Q: The target is a nucleic acid-binding protein from Cyanophyceae, with this sequence: MSIVSNTSPISNLVAIQNLKLLQQLYDKIIIPPAVFRELTNAGNQEPASIAVRTLDWIEVKAISDQSLILTLQANLDRGEAEAIALAVEIGAKRLIIDERRGRNEAIQLGLSVTGVLGILLAAKQRKLIPFVKPLLDELRAKSFWVHDTLYSEVIRLAKE

The starting minibinder is: SPRAEFRRLLEGFQISVRRFYERFIKSGDPLSEEQQTDMIADTINLAEQTQDLYDAFEDVLRDEGLLQ

A: All structures and binding effects here are predicted by computation, not measured in a laboratory.

Q: If I introduce L9K and D38H into the binder, does predicted binding go down?

A: Yes, it drops, so the starting design remains the incumbent. On helix 1, Leu9 rests against target Arg100 and Asn104, whereas lysine only grazes Asn104. The salt bridge to target Arg100 also shifts from binder Glu5 to Asp55. On helix 2, His38 leans on target Lys93, which Asp38 hardly reaches. A positive lysine near an arginine may be unfavorable, but the round does not separate the changes.

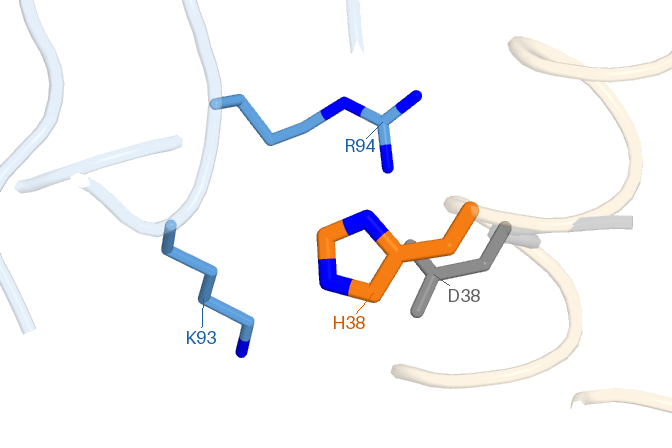
D38H beside target Lys93 and Arg94, with the old side chain in gray, the new one in orange and target residues in blue. Each close-up shows one of several predicted models, with close polar atoms joined by dashes; the text goes by what most predictions agree on, which may be fewer bonds.

Q: Does modelled binding survive D38E and E48F intact?

A: No, it weakens, and neither is kept. On helix 2, the longer Glu38 forms a salt bridge with target Lys93. Phe48 keeps the packing of Glu48 against target Arg103 and Leu150 and adds Leu117, but loses the salt bridge to Arg103. Binder Arg8 also loses a backbone hydrogen bond to target Asn104. An aromatic ring may suit this partly charged patch poorly.

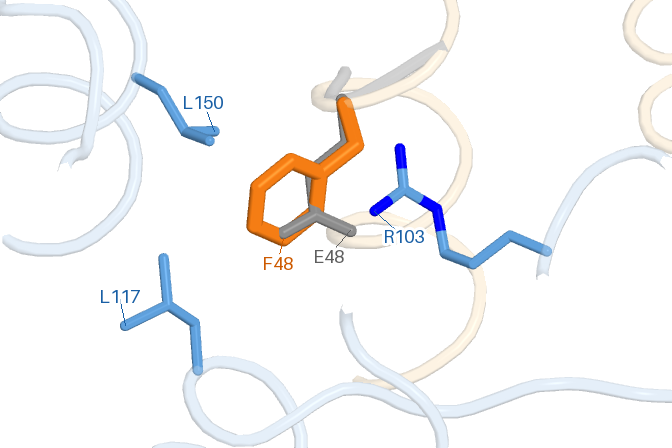
E48F with target Arg103, Leu117 and Leu150.

Q: What do R8S and E11R do to predicted affinity?

A: They raise it, and both enter the incumbent. On helix 1, Arg8 makes only backbone hydrogen bonds to target Asn104 and Gln108; Ser8 keeps these and adds side-chain bonds to both. Arg11 lies against target Gln108 and hydrogen-bonds to it, where Glu11 only brushes it. Binder Gln51 also gains a bond to target Thr149. Fuller pairing with the two target amides plausibly helps, though neither change can take sole credit.

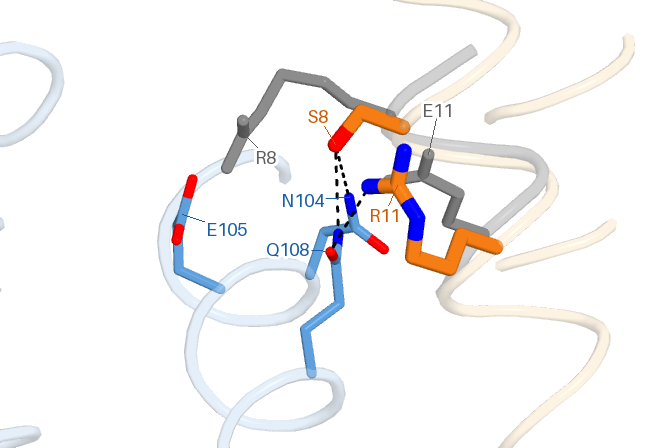
R8S and E11R with target Asn104, Glu105 and Gln108.

Q: If I add A41D, is binding expected to fall?

A: No, it holds steady, and the incumbent keeps Ala41. This helix 2 alanine scarcely meets target Arg94 and Thr114. Aspartate makes a salt bridge to the first and a hydrogen bond to the second, while binder Asn45 gains a bond to the backbone of target Val113. The cost of stripping water from a carboxylate may cancel those gains.

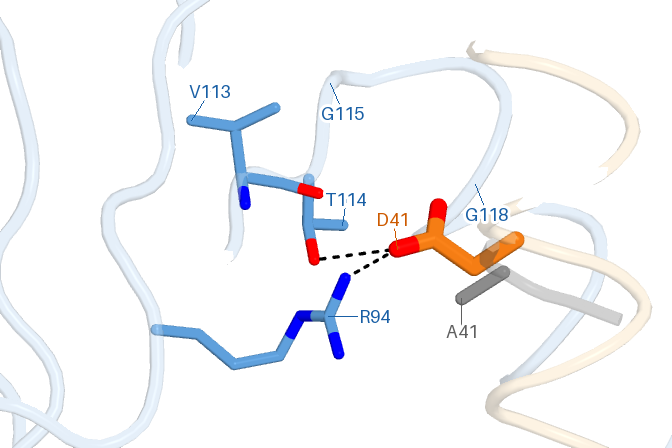
A41D with target Arg94, Val113, Thr114 and Gly118.

Q: Does predicted binding withstand Q49L and D55Q?

A: No, it weakens, so both helix 2 changes are dropped. Leu49 settles against target Ile107, which Gln49 only skims, but Gln55 gives up the faint contact of Asp55 with target Arg100. Binder Leu9 also leaves that arginine, and binder Gln51 loses its bond to target Thr149. Together, the losses may outweigh the new hydrophobic contact.

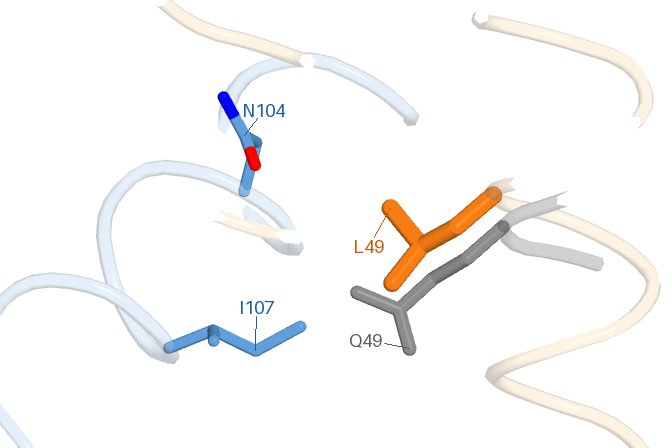
Q49L with target Asn104 and Ile107.

Q: How do I15Y and D42E affect computed affinity?

A: They reduce it, and the incumbent stands. On helix 1, Ile15 sits against target Ile107 and Gln108; tyrosine keeps Ile107 but trades Gln108 for Gly110. On helix 2, Asp42 has a salt bridge with target Arg94 that the longer Glu42 fails to make, despite its identical charge. Either change could be responsible.

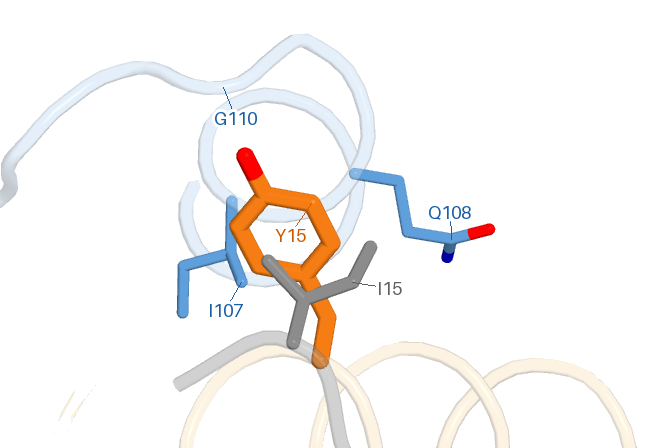
I15Y with target Ile107, Gln108 and Gly110.

Q: So if I introduce I15Y alone, does predicted binding go down?

A: Yes, it drops, and Ile15 stays. Tyrosine again shifts from target Gln108 toward Gly110, and binder Arg11 stops packing against that glutamine. I15Y is therefore unfavorable by itself, probably because a compact aliphatic side chain fits here better than a long ring. The separate effect of D42E remains unknown.

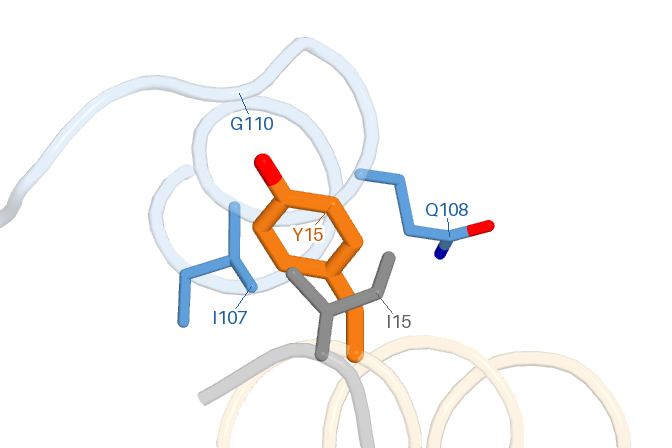
I15Y as a single change, with target Ile107, Gln108 and Gly110.

Q: Does modelled binding survive R23K and D38E?

A: Yes, essentially intact, though neither is adopted. On helix 1, Lys23 leaves a positive charge near target Arg94, just as Arg23 does. In the incumbent, Asp38 forms a salt bridge with that same arginine, and Glu38 preserves it. Both changes conserve the charge and the partner.

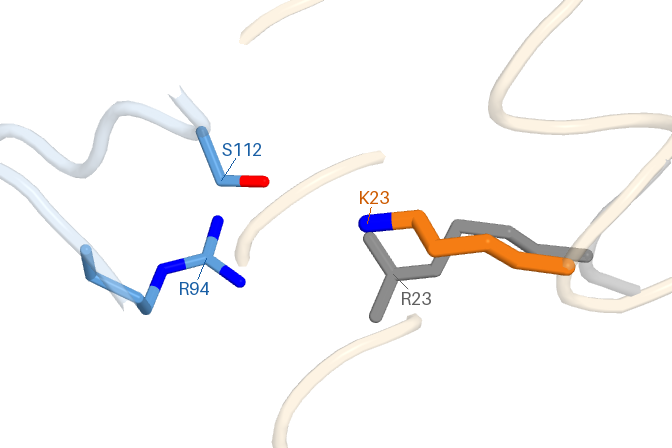
R23K with target Arg94 and Ser112.

Q: What does A41V do to predicted affinity?

A: It raises it, and Val41 joins the incumbent. Where alanine hardly reaches target Arg94 and Thr114, valine nestles against target Gly118. Nearby, binder Thr37 gains packing with target Gln125, and binder Ile44 with target Glu153. Glycine has no side chain, so valine plausibly fills the space above it without burying a charge. Binder Asn45 also bonds to the backbone of target Val113, but that happens with A41D too, so it is unlikely to explain the gain alone.

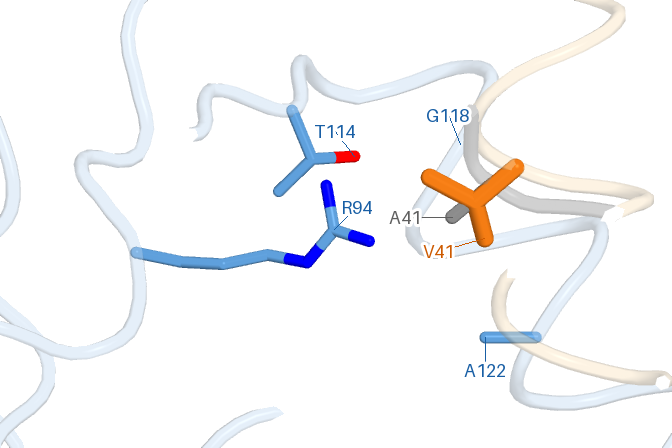
A41V with target Arg94, Thr114, Gly118 and Ala122.

Q: If I bring in R11H and E48R, does computed binding fall?

A: No, it holds steady, and the incumbent is unchanged. His11 still rests on target Gln108 but lacks the hydrogen bond of Arg11. Arg48 replaces the salt bridge to target Arg103 with one to Asp98 and retains contact with Leu150. Its new partner may offset the repulsion from target Arg103, suggesting that position 48 need not be acidic.

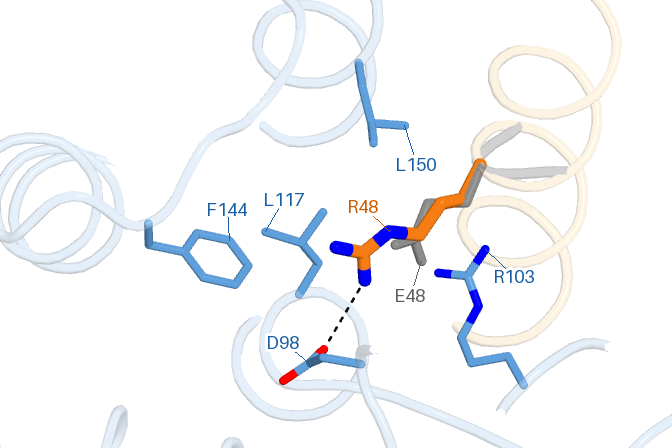
E48R with target Asp98, Arg103 and Leu150.

Q: Does predicted binding come through V60I and D63E intact?

A: Yes, it is about the same, and neither is carried forward. These helix 2 positions make no lasting contact with the target before or after, so conservative changes probably have little to act on.

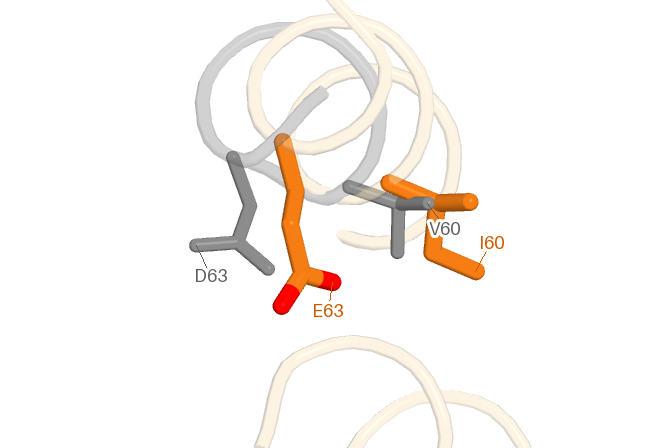
V60I and D63E, with no target residue near enough to draw.

Q: What do R23V and E34N do to modelled affinity?

A: They leave it about level, so the incumbent stays. Val23 removes the positive charge near target Arg94 and makes no stable contact of its own. On helix 2, Asn34 exchanges the salt bridge of Glu34 with target Lys93 for a hydrogen bond to target Arg126. The effects may cancel, or each may be small.

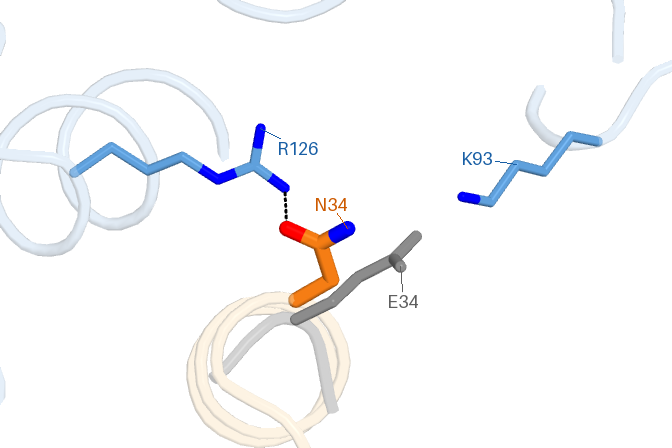
E34N with target Lys93 and Arg126.

Q: With T50I, is binding predicted to go down?

A: No, it holds steady, and Thr50 is retained. Neither side chain engages the target from this helix 2 position. Binder Val41 picks up target Ala122 and binder Glu48 picks up target Leu117, but these indirect contacts bring no evident benefit.

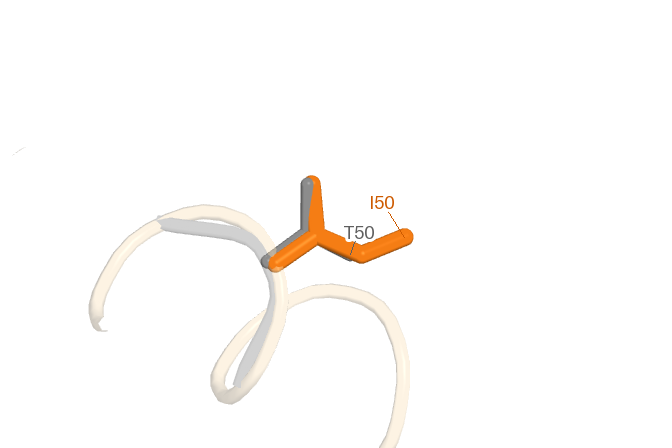
T50I, with no target residue near enough to draw.

Q: Does computed binding survive R23M and E34D?

A: Yes, about intact, with no change of incumbent. Met23 removes the like charge beside target Arg94 and finds no partner. The shorter Asp34 loses the salt bridge to target Lys93 and only grazes Arg126. Again that bridge looks dispensable, at least when binder Arg23 is replaced too.

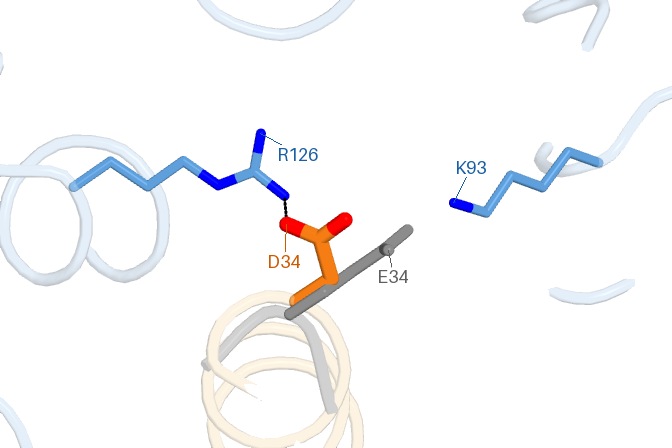
E34D with target Lys93 and Arg126.

Q: What happens to predicted affinity with R11M and G12Q?

A: It falls sharply, and both are rejected. Met11 loses the hold that Arg11 has on target Gln108. On helix 1, Gly12 lightly meets target Asn104, Ile107 and Gln108, while glutamine presses against Asn104. Binder Ser8 loses its hydrogen bonds to that asparagine, and binder Glu5 its salt bridge to target Arg101. A side chain at position 12 may wedge the helices apart, although R11M could share the blame.

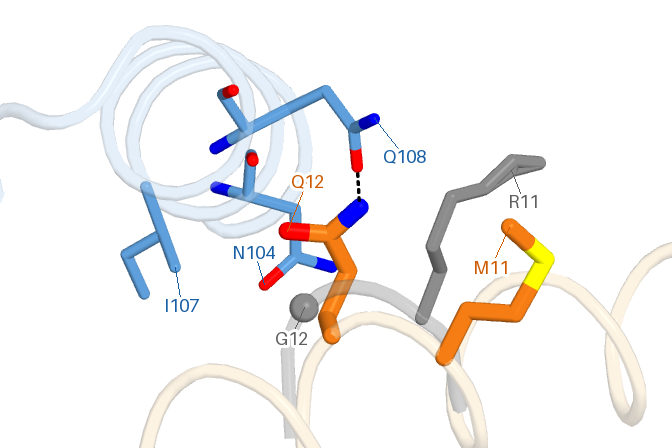
G12Q and R11M with target Asn104, Ile107 and Gln108.

Q: If I introduce E5D and G12M, does modelled binding go down?

A: Yes, it drops, and the incumbent stands. On helix 1, the shorter Asp5 loses the salt bridges of Glu5 to target Arg100 and Arg101. Met12 lies against target Asn104, Ile107 and Gln108, yet binder Ser8 again loses hydrogen bonds. This fits the idea that glycine permits a close approach, though neither round isolates position 12.

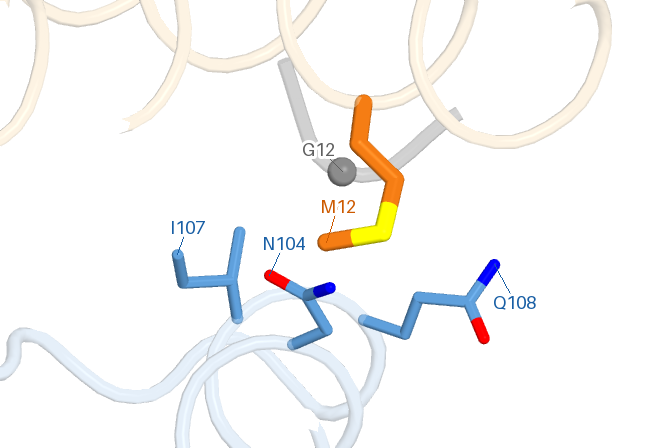
G12M with target Asn104, Ile107 and Gln108.

Q: Is binding expected to survive S8Y and T43N?

A: Yes, much as before, but neither is kept. Tyr8 gives up serine's hydrogen bonds to target Asn104, but spreads over target Arg101, Asn104 and Gln108 and bonds to Glu105 and the Arg101 backbone, which may compensate. On helix 2, Asn43 rests on target Leu157 just as Thr43 does.

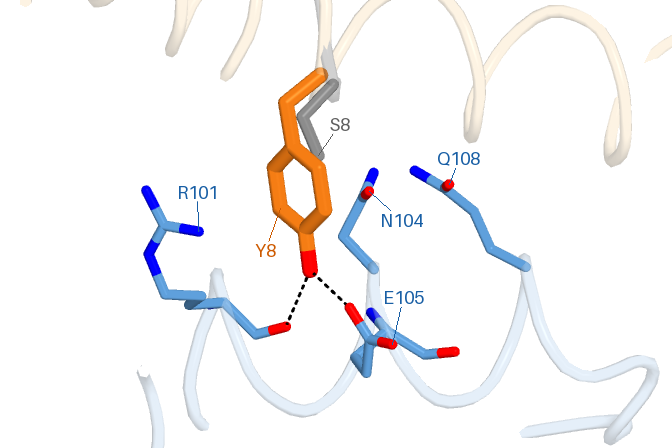
S8Y with target Arg101, Asn104, Glu105 and Gln108.

Q: What do A47V and Q51H do to predicted affinity?

A: They leave it about where it is, so the incumbent holds. On helix 2, Val47 fits against target Leu150 and Glu153, which alanine scarcely reaches. His51 moves the packing and hydrogen bond of Gln51 from target His147 to Thr149. The contacts do not explain why the added packing brings no gain.

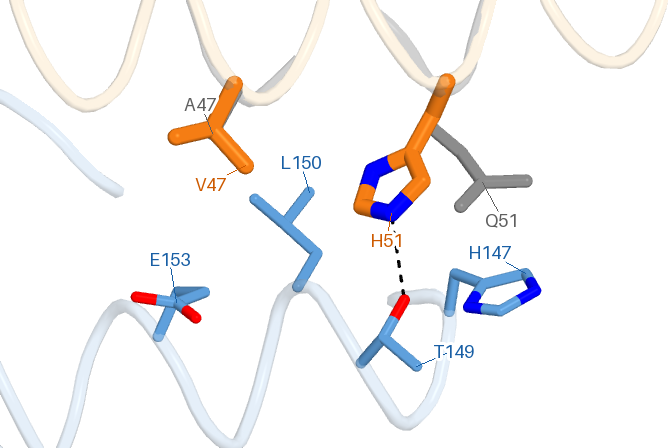
A47V and Q51H with target His147, Thr149, Leu150 and Glu153.

Q: Which design ranks best overall?

A: The one carrying R8S, E11R and A41V, which is predicted to bind far better than the start and has a confidently modelled interface: SPRAEFRSLLRGFQISVRRFYERFIKSGDPLSEEQQTDMIVDTINLAEQTQDLYDAFEDVLRDEGLLQ

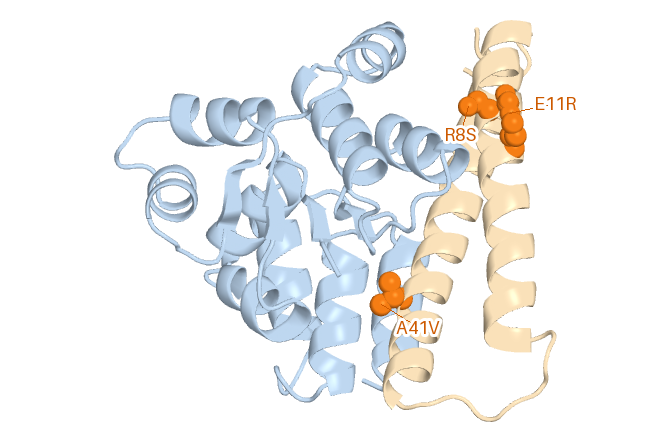
The whole final complex, with the target in pale blue, the binder in pale orange and side chains that differ from the start as orange spheres.

Q: What does this target want from a binder?

A: On helix 1, the predictions favor a close fit against target Asn104, Ile107 and Gln108: hydrogen-bonding side chains at binder positions 8 and 11, probably glycine at 12, and isoleucine rather than tyrosine at 15. Binder Glu5 pairs with target Arg100 and Arg101, with binder Leu9 packed alongside.

On helix 2, they favor a small branched hydrophobic residue, Val41, over target Gly118. Binder Ile40 and Ile44 cover the nonpolar patch around target Leu121, though neither is varied here. Acidic side chains flank that patch, with binder Asp38 and Asp42 facing target Arg94, and binder Glu48 and Asp52 facing target Arg103. Binder positions 23, 34, 50, 60 and 63 tolerate the changes tried.

In the binder, the predictions argue against Tyr15 and, from paired changes only, against bulk at position 12, Lys9, Phe48 and a shortened Asp5. A new contact is best judged together with the neighboring contacts it disturbs.